User: The nanobody covers a mostly helical, partly greasy face of a carrier domain-containing protein from Eubacteriales, with acidic loop and helix residues alongside. How does it sit there?

Target: MNTFVLDFIEKNNLVKINSIDESLFLKGKIQQSFFMYLIIEIEDKYGISFEDEELVIENFDTIQLIESMVICKLEKS

Starting nanobody: QVQLQESGGGLVQAGGSLRLSCAASGRTFGDDSMAWFRQTPGKEREFVAAILGRRGSTLYADSVKGRLTISRGNAKNTVSLQMNVLKPDDTAVYYCAAIRRRSDYRDDYWGQGTQVTVSS

Backbone model:
Amino acid sequence: MNTFVLDFIEKNNLVKINSIDESLFLKGKIQQSFFMYLIIEIEDKYGISFEDEELVIENFDTIQLIESMVICKLEKS
Amino acid sequence: QVQLQESGGGLVQAGGSLRLSCAASGRTFGDDSMAWFRQTPGKEREFVAAILGRRGSTLYADSVKGRLTISRGNAKNTVSLQMNVLKPDDTAVYYCAAIRRRSDYRDDYWGQGTQVTVSS
């Protein structure tokens, strides 16, 4: 996995992410409204679509979790 | 140029229901994501719900989950927000947004808003 997701998040939120395990949404580093924009960008970048059941903010709360979700969708496509 | 027109706002008692509608006009929004935001005076706009891209997956803010339902109308450029079990905290101006693919989110298209007022 590459730096695309990290760069997108840092640029659009003017933050620095210090580790792949750092909470993004649930501890308030990033506004939860950004979650929608993150999903739109990921789906467009990788050509994938998440199911409604997968679109739970807890599944995307760290860089590591986001990359795991993307990899999982790519392997099943 | 994209134009968005909200409708369906109004005054309702707590526990009641409203259905908001939004029509987008302009090219290429059939597959675009659409969303509802809301704003009270002195606060930033708050995400409410979105319907995403070609599959139509839906997202909801935790504060409205289970009470509000976003759906597309028969035309691809329309979106509705069914609002049930309304609470006074739901009082706000509700904005429809059309989200461009690969966009800087500041380039989203917004309607003028429709007032929803929930009385206790």

Advisor: Its framework and CDR loops surround the target's Met36, Tyr37 and Ile40, while arginines reach the target's Asp44 and Glu51. Numbering is sequential along each chain, not an antibody scheme. All structures and binding outcomes here are computed, and none is measured.

User: What do S33L in CDR1 and A50L, R55T and L59Y in CDR2 do?

Advisor: The variant comes out far behind in the prediction, with no reliable placement. Nanobody Ala50 and Leu59 originally meet target Met36, so larger replacements may crowd it, though no substitution is isolated.

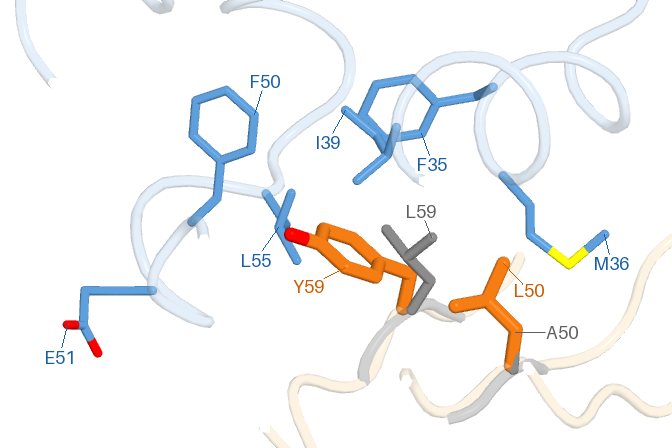
L59Y and A50L overlaid on the earlier pose near target Phe35, Met36 and Leu55, with old side chains gray, new ones orange and target residues blue. Throughout, dashed lines are the polar contacts of just the one model drawn; a bond that most other predictions lack is treated as absent in the text.

User: And S57D in CDR2 with D108E in CDR3?

Advisor: The calculation strongly disfavors them and leaves the pose uncertain. Nanobody Ser57 hydrogen-bonds to the target's Phe50 backbone, and aspartate there may be repelled by the target's nearby acids.

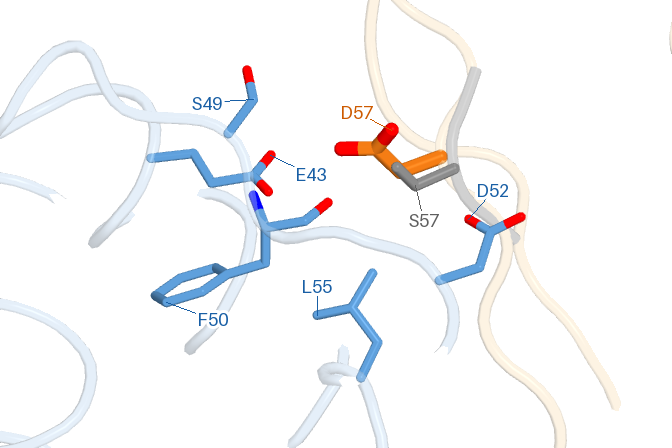
S57D near target Glu43, Phe50 and Asp52.

User: What about R55G with R106F in CDR3?

Advisor: The predicted effect is positive, making this the current lead. Arg106 has no steady contact, whereas Phe106 lies against target Phe8, Tyr37 and Ile40, plausibly burying greasy surface. Gly55 gives up the salt bridge to target Glu51, but nanobody Arg54 gains a hydrogen bond to the target's Glu43 backbone.

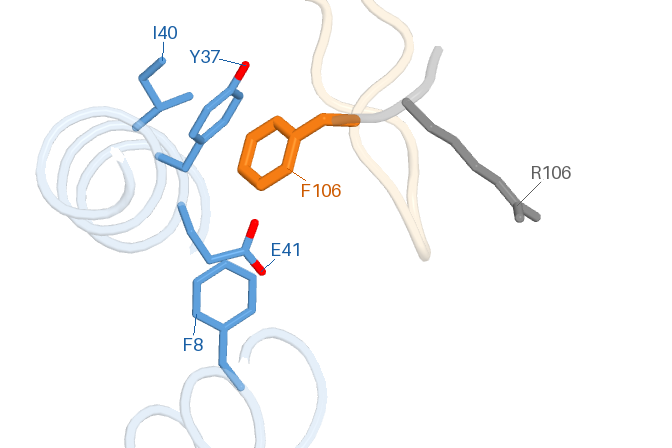
R106F near target Phe8, Tyr37 and Ile40, with the old binder overlaid on the new pose.

User: Next, A35G in CDR1 with L52F, S57K and T58H in CDR2?

Advisor: These are predicted to be strongly deleterious. Nanobody Phe52 reaches more hydrophobic surface, but Gly35 nearly loses target Met36. Backbone hydrogen bonds from positions 57 and 58 to target Phe50 and Asp52 also disappear, which may outweigh the gain.

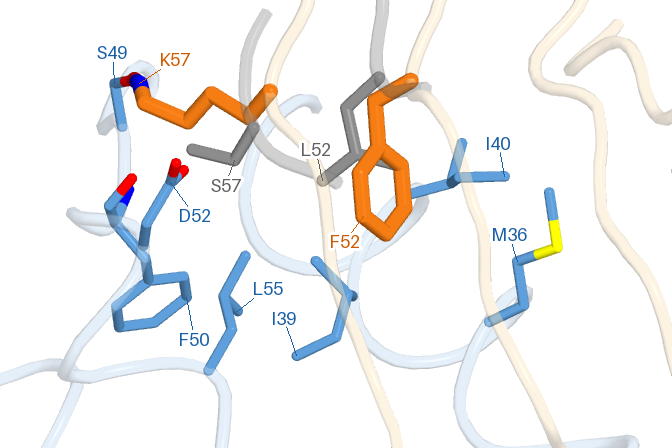
S57K and L52F near target Met36, Ile39, Ser49 and Phe50.

User: How about D31G in CDR1, G53R in CDR2, and I99V and D108E in CDR3?

Advisor: This variant comes out ahead in the prediction and becomes the current lead. Arg53 adds a salt bridge to target Asp44 where glycine has no steady contact, a plausible source of the gain. Val99 loses target Met36, Glu108 keeps the hydrogen bond to target Tyr37, and position 31 stays off the interface.

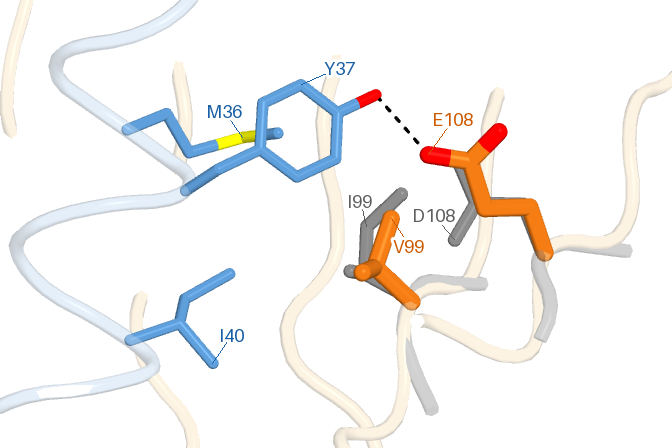
I99V and D108E near target Met36, Tyr37 and Ile40.

User: Do S103P and D104G in CDR3 matter?

Advisor: They are predicted to be neutral, so the current lead stands. Neither position steadily touches the target, before or after.

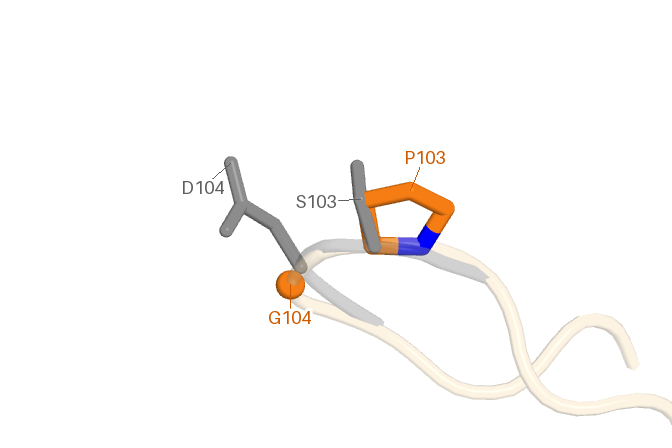
S103P and D104G, with no target residue close enough to draw.

User: What happens with L52N and F106L?

Advisor: The predicted effect is strongly negative, with no dependable pose. Nanobody Leu52 only grazes the target by now, so losing the ring against target Phe8, Tyr37 and Ile40 is the likelier cause.

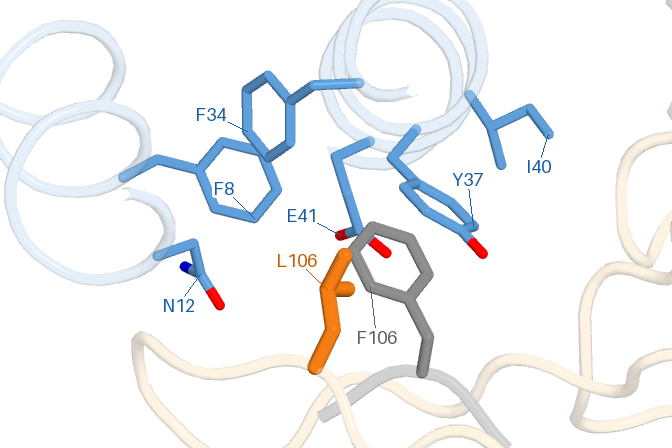
F106L near target Phe8, Tyr37 and Ile40.

User: And S33T with S103P?

Advisor: The prediction is essentially unchanged, and neither is kept. Nanobody Thr33 touches target Ile40 just as serine does, while Pro103 again makes no steady contact.

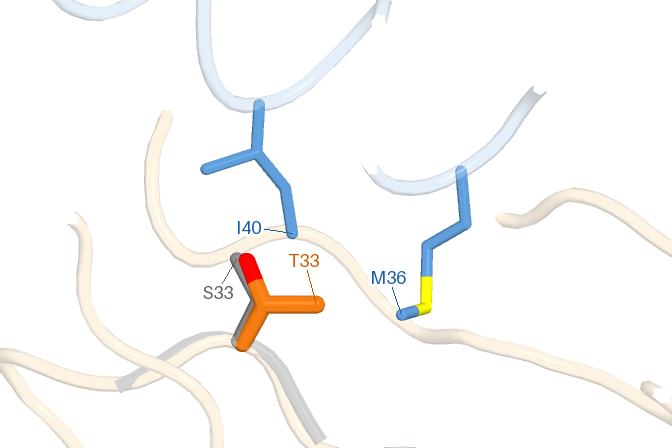
S33T near target Met36 and Ile40.

User: What of S33G, R53S, F106G and E108V?

Advisor: The calculation heavily disfavors them and cannot place the nanobody reliably. They remove side chains that meet target Ile40, Asp44, Phe8 and Tyr37, so the damage may be cumulative.

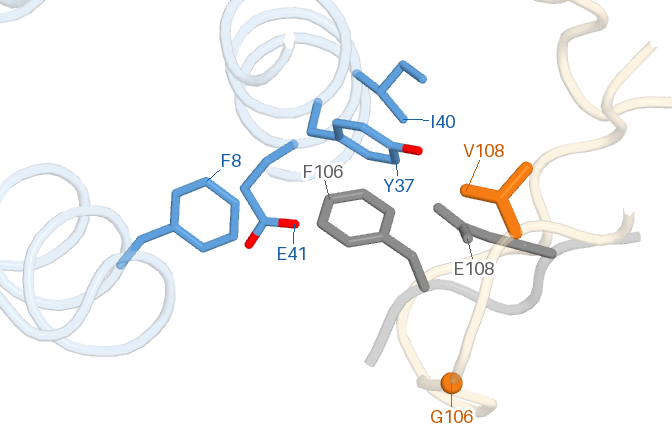
F106G and E108V overlaid on the earlier pose near target Phe8, Tyr37 and Ile40.

User: How do L52M and L59R fare?

Advisor: They fall far behind in the prediction, without a trustworthy pose. Nanobody Leu59 rests against target Phe35, Met36 and Leu55, probably a poor setting for a charge, though Met52 may contribute.

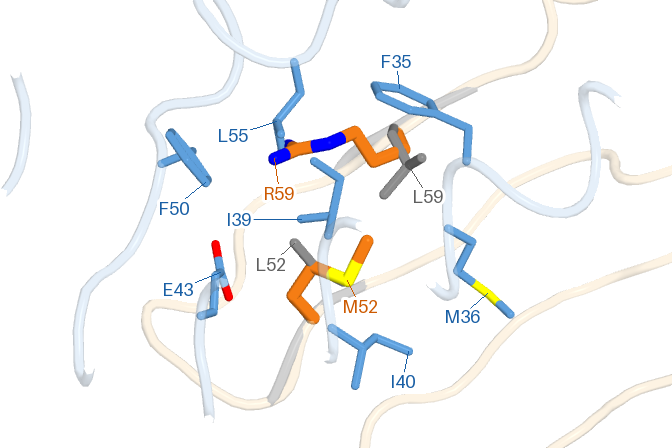
L59R and L52M overlaid on the earlier pose near target Phe35, Met36, Ile39 and Leu55.

User: What about G30S and S33N, both in CDR1?

Advisor: The calculation favors the pair, which joins the current lead. Nanobody Asn33 meets target Ile40 as serine does, and position 30 has no steady contact either way. The contacts do not explain the gain.

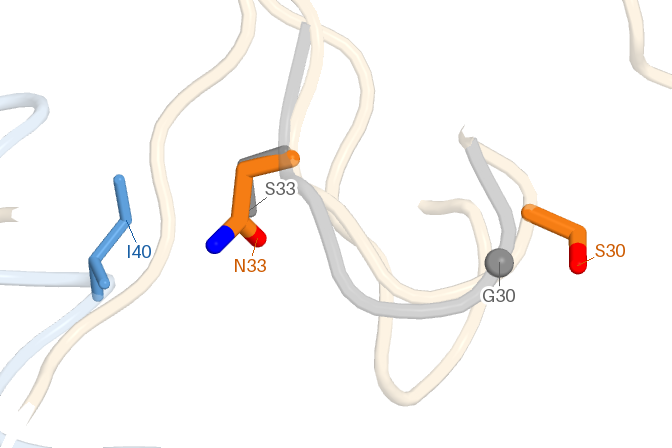
S33N and G30S, with target Ile40.

User: And S57I with R101E in CDR3?

Advisor: The pair is predicted to be highly deleterious, and the pose is unresolved. In the current lead, Arg101 forms a salt bridge with target Glu41 and touches Asp44, so glutamate probably brings repulsion. Ile57 also lacks serine's hydroxyl.

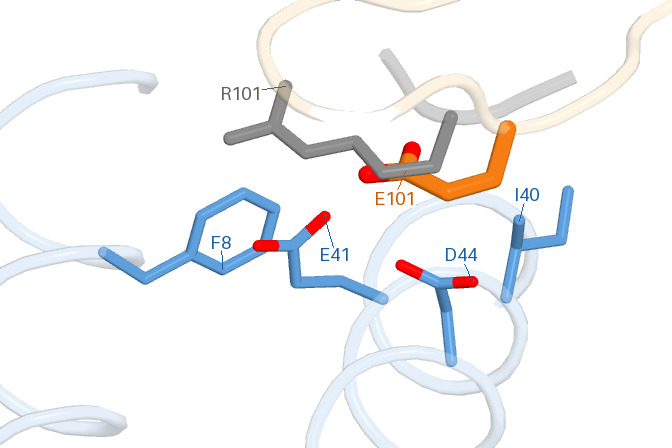
R101E near target Glu41 and Asp44.

User: What do A50P and R101K give?

Advisor: A large negative predicted effect, with no settled pose. Lysine keeps the charge but may not match arginine's reach toward target Glu41. Alternatively, proline may distort the nanobody strand where Ala50 meets target Met36.

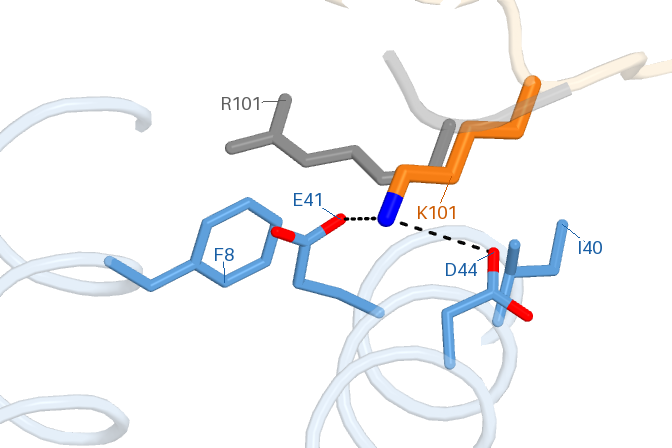
R101K near target Glu41 and Asp44.

User: How about R54K and S57F in CDR2?

Advisor: They come out far behind in the prediction, and their placement is unreliable. Nanobody Arg54 hydrogen-bonds to the backbone of target Glu43 and Ile48 and pairs with Asp44, a network lysine may not sustain. Phe57 also replaces the serine bonded to target Phe50.

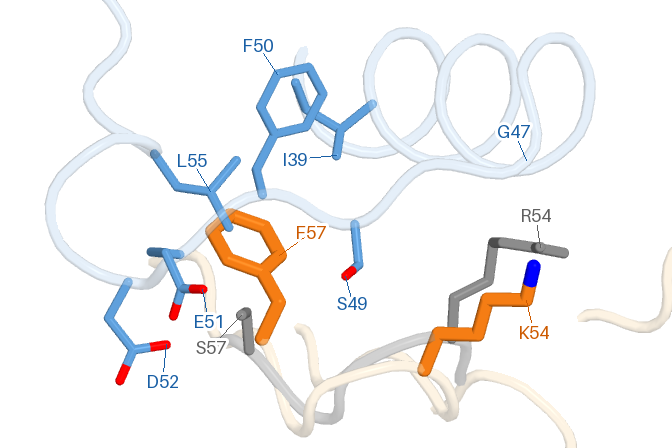
R54K and S57F overlaid on the earlier pose near target Gly47, Ser49 and Phe50.

User: And R53I with L59V?

Advisor: The calculation disfavors them. Ile53 forfeits the salt bridge to target Asp44, and the shorter Val59 touches target Phe35 and Leu55 but loses Met36. Either loss could account for it.

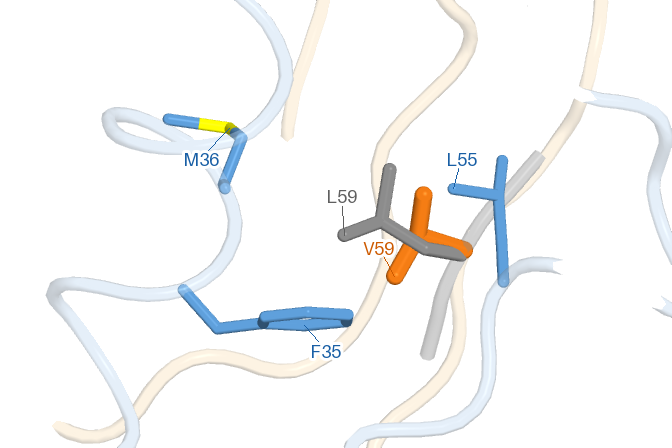
L59V near target Phe35, Met36 and Leu55.

User: What about S57I with R101G?

Advisor: The predicted effect is strongly negative, leaving no credible pose. Glycine removes the salt bridge to target Glu41, and isoleucine removes the hydroxyl near target Phe50. Since R101E also comes with S57I, the two positions' effects remain entangled.

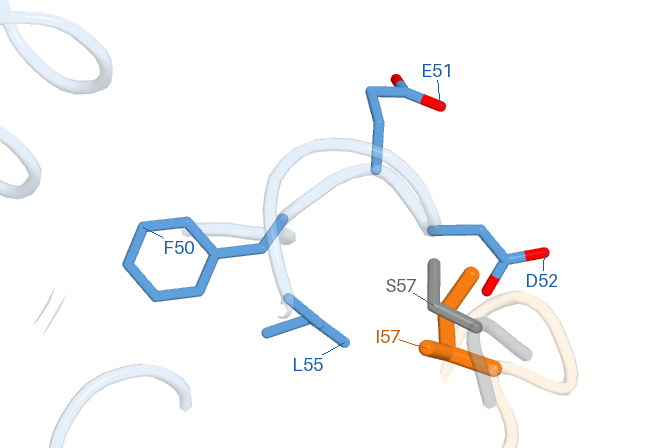
S57I near target Phe50, Glu51 and Asp52.

User: How do G55K and L59F fare?

Advisor: They are predicted to be beneficial and enter the current lead. Gly55 only brushes target Ser49, whereas Lys55 lies along it and restores a salt bridge to Glu51. Phe59 keeps target Phe35 and Met36 and adds Leu55. Tyrosine's earlier setback here may reflect its hydroxyl or the accompanying substitutions.

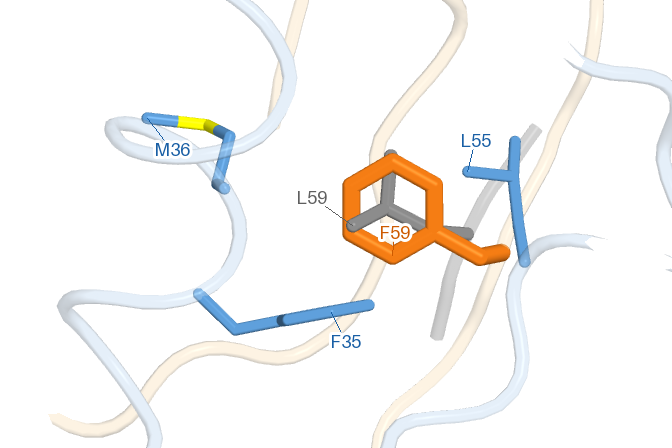
L59F near target Phe35, Met36 and Leu55.

User: Which design is best overall?

Advisor: That variant, which comes out far ahead of the start in the prediction and has a confidently modelled interface. It carries G30S, D31G, S33N, G53R, R55K, L59F, I99V, R106F and D108E.

Final nanobody: QVQLQESGGGLVQAGGSLRLSCAASGRTFSGDNMAWFRQTPGKEREFVAAILRRKGSTFYADSVKGRLTISRGNAKNTVSLQMNVLKPDDTAVYYCAAVRRRSDYFDEYWGQGTQVTVSS

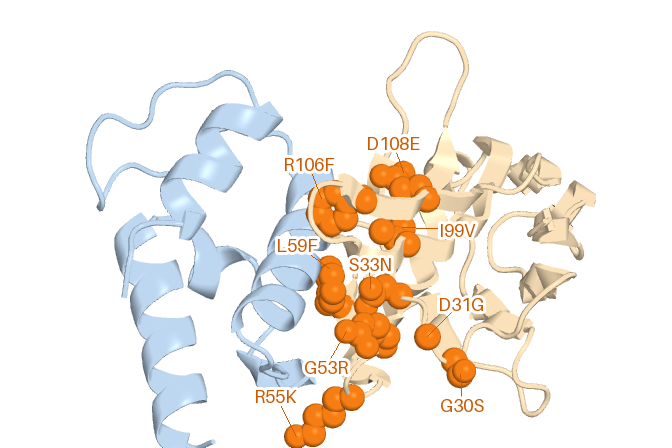
The final complex, with the target pale blue, the binder pale orange and side chains that differ from the start as orange spheres.

User: So what does this target want from a binder?

Advisor: The predictions favor hydrophobic cover for its helical face. Nanobody Phe106 meets target Phe8, Tyr37 and Ile40, while nanobody Phe59 meets target Phe35, Met36 and Leu55. Framework Phe37 and Phe47, with the small Ala50, surround target Met36.

Around the acidic rim, they favor positive side chains: nanobody Arg53 for target Asp44, Lys55 for Glu51, Arg101 for Glu41, and Arg54 for the backbone near Gly47. They also favor keeping nanobody Ser57 bonded to the target's Phe50 backbone, the Thr58 backbone bonded to target Asp52, and an acid at 108 bonded to target Tyr37.

Variants that replace Ser57 or Arg101, shrink Phe106, or put charge at 59 are all strongly disfavored, so those changes are best avoided. Each comes with other substitutions, however, so its individual effect remains an inference.